Target, a GTP-binding protein from Pseudomonadota: MPLEHHPLNREFPEFKDTMRSLLQSDAHFARLAGEYQTLDSRIYEVEDGNQALDDSVLHGLKVQRVALKDEIARILKGAKG

Starting design, a 75-residue minibinder: SERERRRTRARIEADIQGFRVALEFLPPDDEEGKRLAAENFRRLMAQIRRAYERGLLSREQARELTALLEGVLQQ

The site is a helical surface of the target, running from N9, K16, M19, R20, L23 and Q24 across to A30, R31, A33, G34, E35, Q37 and T38. The binder meets it mainly with its first helix. At the start, binder F25 rests against target N9, K16, M19, R20 and L23, V21 against target L23 and Q37, and Q17 against target G34. Binder R11 lies on target R31 despite their like charges, and P27, in the loop after the helix, leans on target R20.

All structures and outcomes here come from computation, and none reflects a measured affinity. Each variant is made from the working design, the best so far, and compared with it. Replacements are always in the binder.

Predicted binding deteriorates after A14F, in the first helix. The alanine only grazes target R31, G34 and E35, and with phenylalanine the binder cannot be placed reliably. A likely reason is that the helices run too close here to admit an aromatic ring. A14 stays.

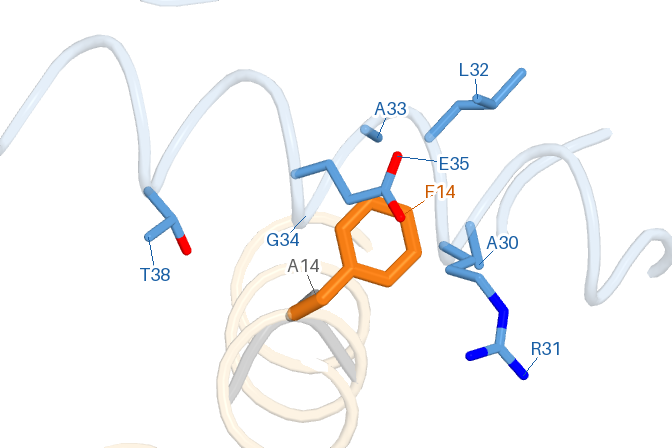
A14F laid onto the starting pose near target R31, G34 and E35, with the old side chain gray, the new one orange and target residues blue. These views use one predicted model apiece and draw its polar contacts as dashes; a bond that most other predictions lack is treated as absent in the text.

D30N, in the loop, is flagged as a predicted affinity loss. The aspartate makes light contact with target Q24, while the asparagine variant has no dependable pose. The replacement keeps the size and removes the charge, but so faint a contact does not explain the loss. D30 stays.

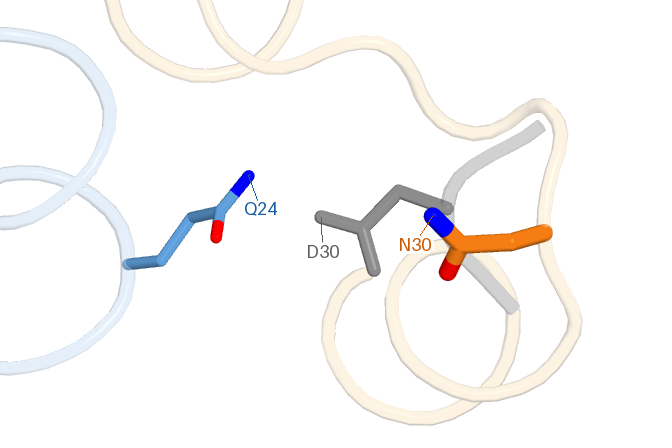
D30N laid onto the starting pose, beside target Q24.

Introducing E13H into the first helix increases predicted affinity. Glutamate and histidine both just brush target T38, so the contacts show no cause, although removing a negative charge at the edge of the site may play a part. H13 enters the working design.

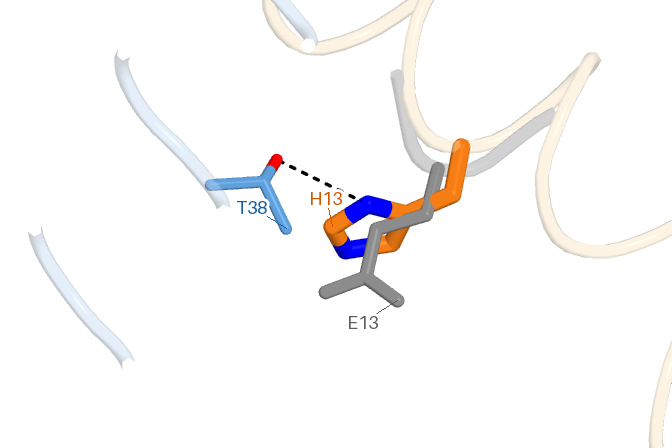
E13H beside target T38.

The modelled effect of F25Y on binding is positive. At the end of the first helix, tyrosine keeps the ring's contacts with target N9, K16, M19, R20 and L23 and adds a hydrogen bond to the backbone of N9. Elsewhere, binder A14 eases away from target E35. The hydroxyl plausibly helps an aromatic ring settle into this partly polar patch. Y25 is carried forward.

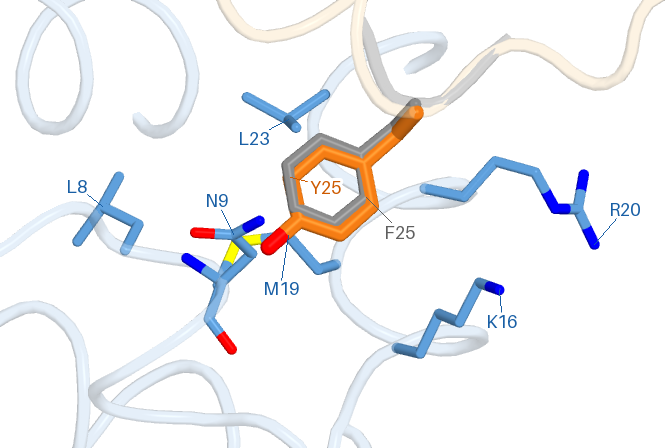
F25Y among target L8, N9, K16, M19, R20 and L23.

On the computed evidence, Q17V is a gain for binding. Both side chains sit in the first helix, directly over target G34. Glycine leaves the target's backbone exposed, and a compact nonpolar valine may cover that flat spot better than a long, polar glutamine. V17 is kept.

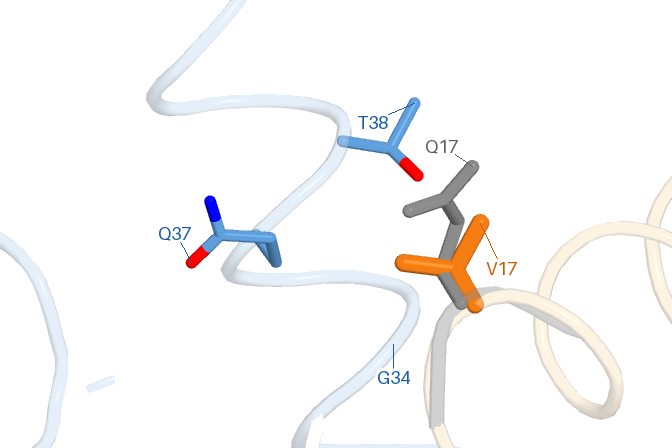
Q17V facing target G34, Q37 and T38.

With A22L in place, predicted binding falls sharply. This first-helix alanine rests on target L23. Leucine keeps that contact and reaches target Q24 as well, but binder P27 loses its hold on target R20. The added bulk may prop the neighbouring loop away from the target. A22 stays.

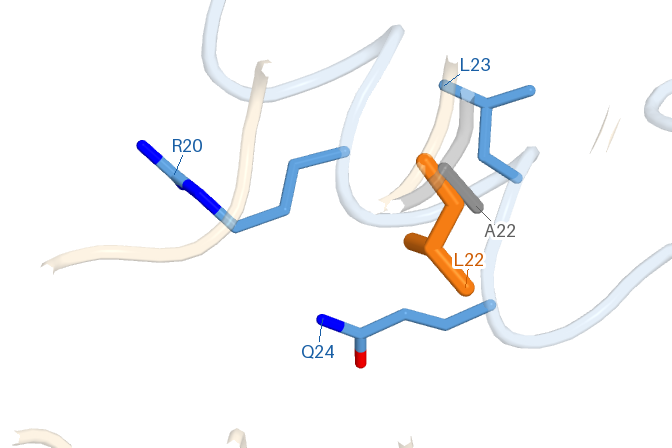
A22L near target R20, L23 and Q24.

After the combined replacements R11Y, Y25S and G33N, modelled binding deteriorates greatly. Beforehand, R11 lies against target R31, Y25 fills the patch around target M19 and bonds to N9, and G33, in the second helix, skims target Q24. Afterwards, no reliable complex emerges. Losing most of the side chain at 25 is a plausible cause, but this variant cannot separate the three effects. None of the replacements is kept.

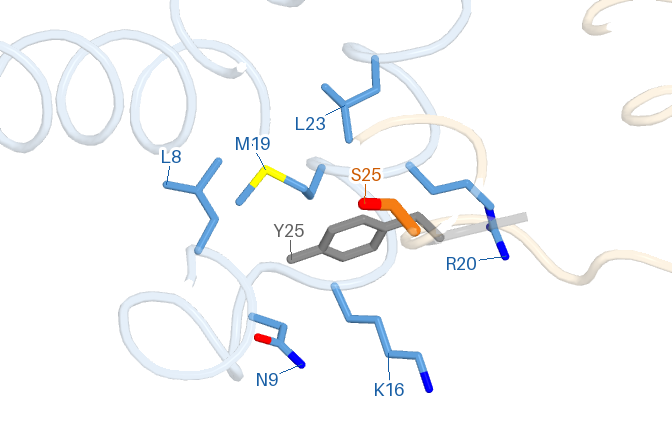
Y25S laid onto the earlier pose, among target N9, K16, M19, R20 and L23.

G33H is flagged as a large predicted affinity loss. Glycine lets the second helix pass just within reach of target Q24, and with histidine the binder's position becomes uncertain. There may be no room for a ring here, or the binder may need glycine's backbone freedom close to the loop. G33 stays.

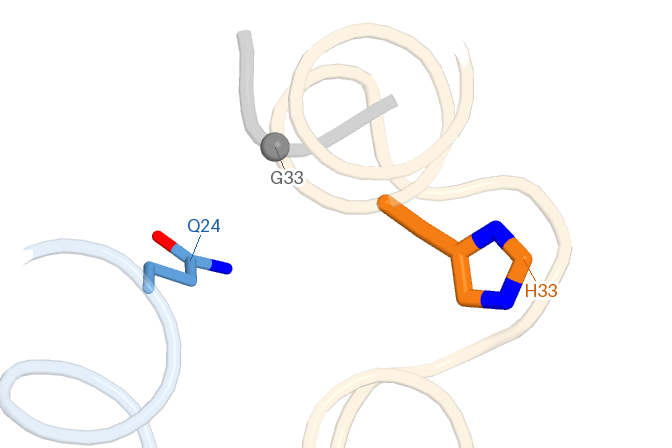
G33H laid onto the earlier pose, beside target Q24.

Introducing G18K greatly decreases computed affinity. This first-helix glycine faces target L23, A30 and G34 with only glancing contact, and the lysine variant finds no convincing pose. Sparse contact at a glycine need not mean spare room: a long, charged side chain here probably runs into the target helix. G18 stays.

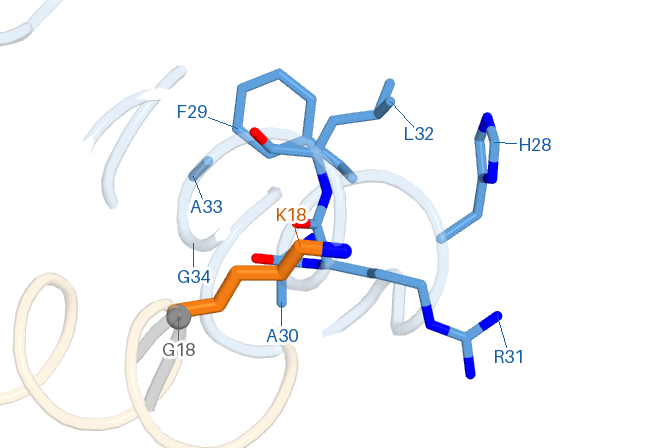
G18K laid onto the earlier pose, against target A30, R31, A33 and G34.

The predicted effect of A22I on binding is strongly negative. Where alanine fits against target L23, isoleucine leaves the complex poorly defined. Together with the leucine result, this suggests that size is the obstacle, wherever the side chain branches. The working design keeps alanine.

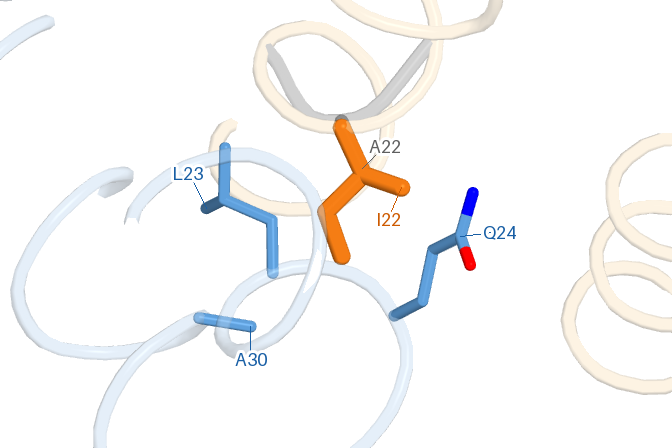
A22I laid onto the earlier pose, near target L23, Q24 and A30.

As modelled, V17L is a large loss for binding. Valine covers target G34, whereas the leucine variant cannot be docked with confidence. Both are nonpolar, so the preference seems to be for valine's short, compact shape. Length alone is an incomplete explanation, since the flexible glutamine also sits on G34. V17 stays.

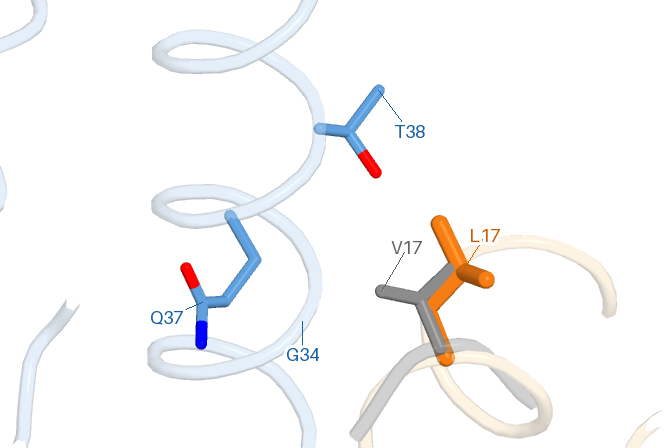
V17L facing target G34, Q37 and T38.

With V21L in place, predicted binding rises. One helical turn beyond binder position 17, valine contacts target L23 and Q37. Leucine keeps both and extends to target A33, apparently filling nonpolar space that valine leaves open. It is also generally the better helix former. L21 joins the working design.

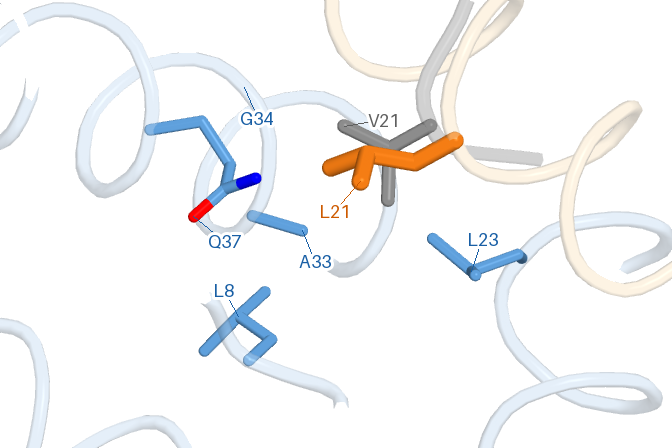
V21L among target L8, L23, A33, G34 and Q37.

Computed binding improves after L26M, R42E and L44I are made together. In the loop, leucine and methionine alike only graze target Q24, and second-helix positions 42 and 44 have no lasting contact with the target before or after. The new contacts appear elsewhere: binder D30 forms a hydrogen bond to target Q24, and binder L36 settles against the same residue. This suggests a small adjustment of the loop and second helix, though no single replacement can be credited. All three are carried forward.

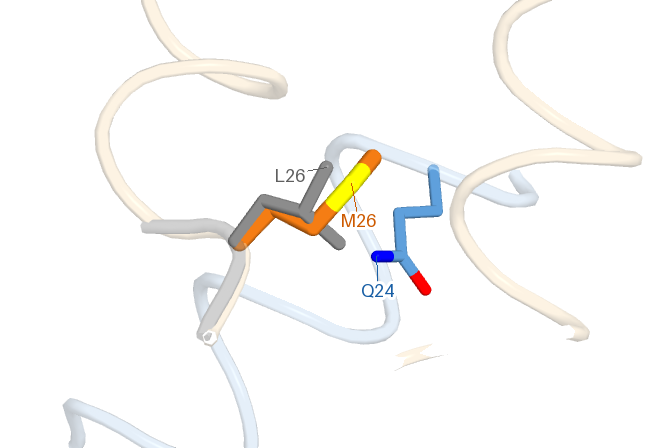
L26M beside target Q24.

A14P is flagged as a large loss of expected affinity. In the working design, A14 now rests on target E35, and with proline there is no trustworthy pose. Proline lacks the backbone hydrogen that a helix uses for bonding, so it probably distorts the main binding helix. A14 stays.

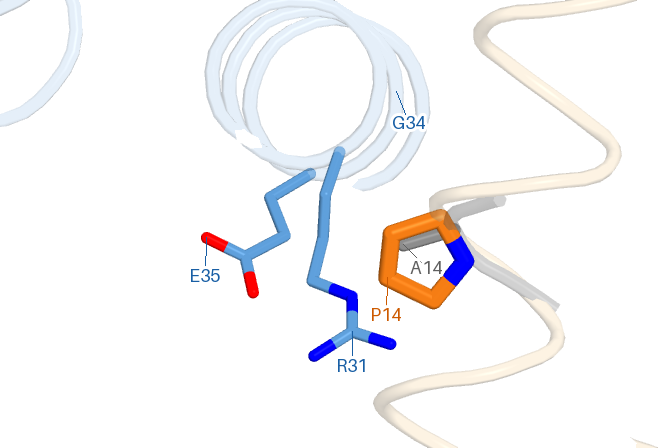
A14P laid onto the earlier pose, near target R31, G34 and E35.

Introducing Y25M leaves predicted affinity about unchanged. Methionine retains the contacts with target K16, M19 and R20, but gives up those with N9 and L23, including the hydrogen bond. Neither the ring nor that bond seems essential, perhaps because a flexible nonpolar chain adapts well to the middle of the patch. The working design keeps Y25.

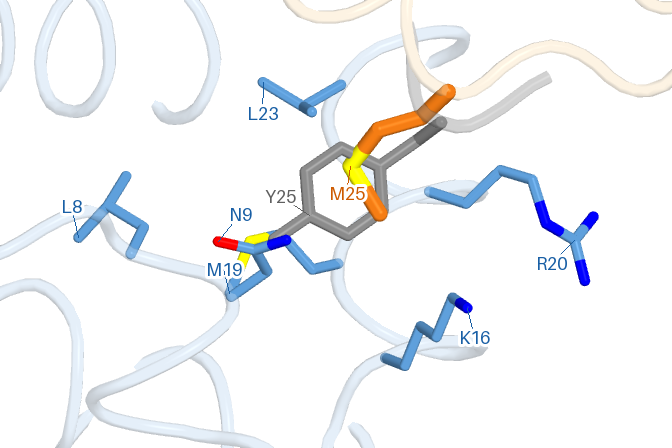
Y25M among target L8, N9, K16, M19, R20 and L23.

The computed effect of E24D on binding is roughly neutral. Neither acid makes a persistent contact with the target from this first-helix position, so shortening the side chain while keeping its charge presumably changes little. E24 stays.

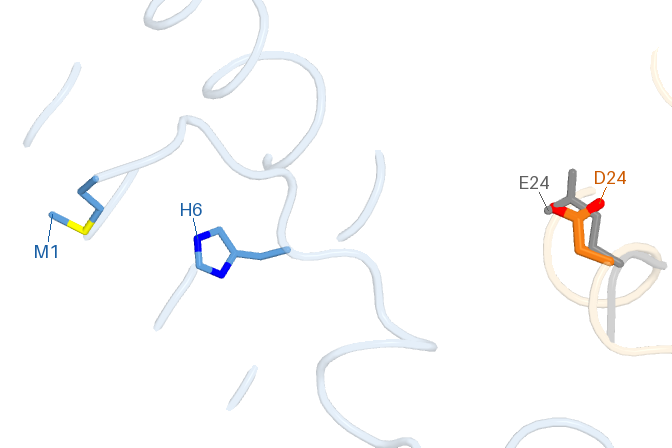
E24D with target M1 and H6.

Judged by the prediction, A14S makes little difference to binding. Serine rests on target E35 just as alanine does. It appears small enough for the same gap, and its hydroxyl picks up no new bond to the target. Alanine is retained.

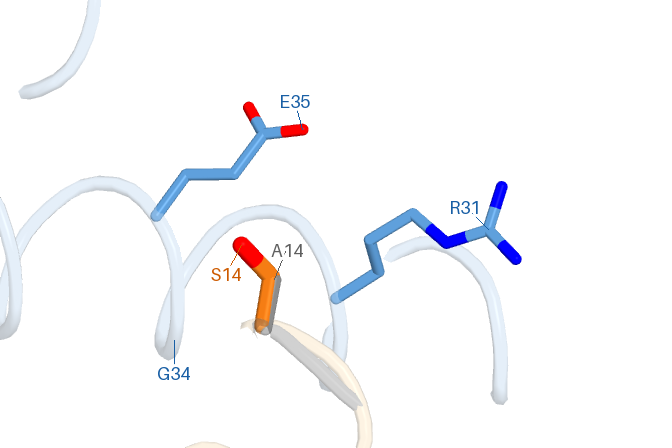
A14S near target R31, G34 and E35.

With A14M in place, modelled binding falls steeply. Alanine's fit against target E35 gives way to a complex with no settled arrangement. Flexible methionine fares poorly, as rigid phenylalanine does, while serine is tolerated, which points to a tight limit on size. The replacement is dropped.

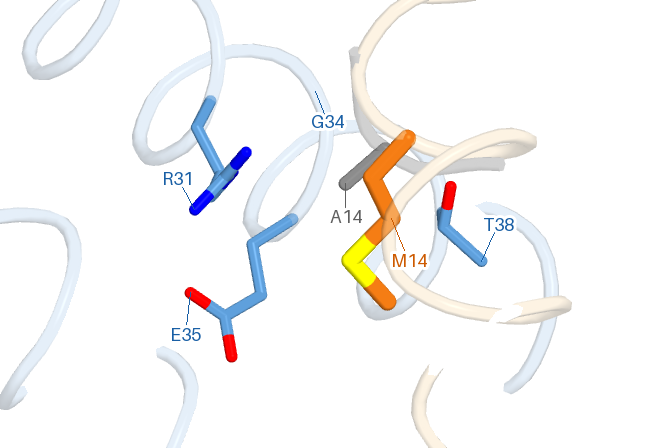
A14M laid onto the earlier pose, near target R31, G34, E35 and T38.

The best design overall carries E13H, Q17V, V21L, F25Y, L26M, R42E and L44I. It is predicted to bind far better than the start, and its interface is modelled with confidence.

Final design: SERERRRTRARIHADIVGFRLALEYMPPDDEEGKRLAAENFERIMAQIRRAYERGLLSREQARELTALLEGVLQQ

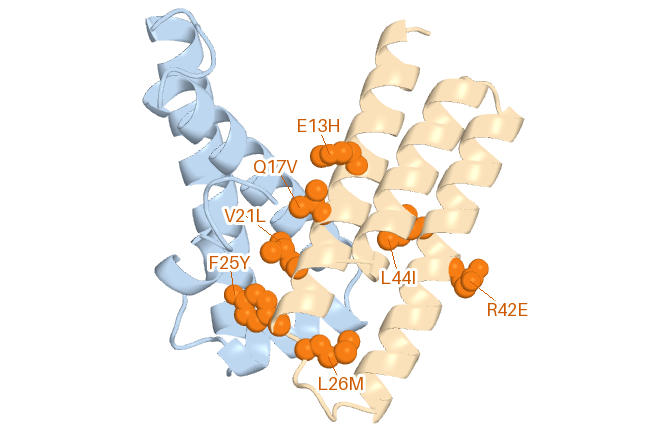
The whole final complex, with the target pale blue, the binder pale orange and side chains that differ from the start as orange spheres.

Against this target, the predictions favor a closely seated helix whose interface is carried by binder positions 17, 21 and 25. Position 17 does best with a compact valine over target G34, and position 21 with a leucine spanning target L23, A33 and Q37. Position 25 suits a large, mostly nonpolar side chain against target K16, M19 and R20, with tyrosine ahead of phenylalanine and methionine about level with tyrosine.

Around that core, the final model has a salt bridge from binder D15 to target R31, and binder P27 against target R20. Target Q24 is held by binder L36 and by hydrogen bonds from binder D30 and, to its backbone, N40. Of these supporting positions only 30 is varied, and there aspartate is preferred to asparagine.

The predictions also favor small residues where the two proteins appear to pass closest: alanine or serine at binder position 14, glycine at 18 and 33, and alanine at 22. They argue against bulky side chains at any of those positions, leucine at 17, and proline at 14 within the binding helix.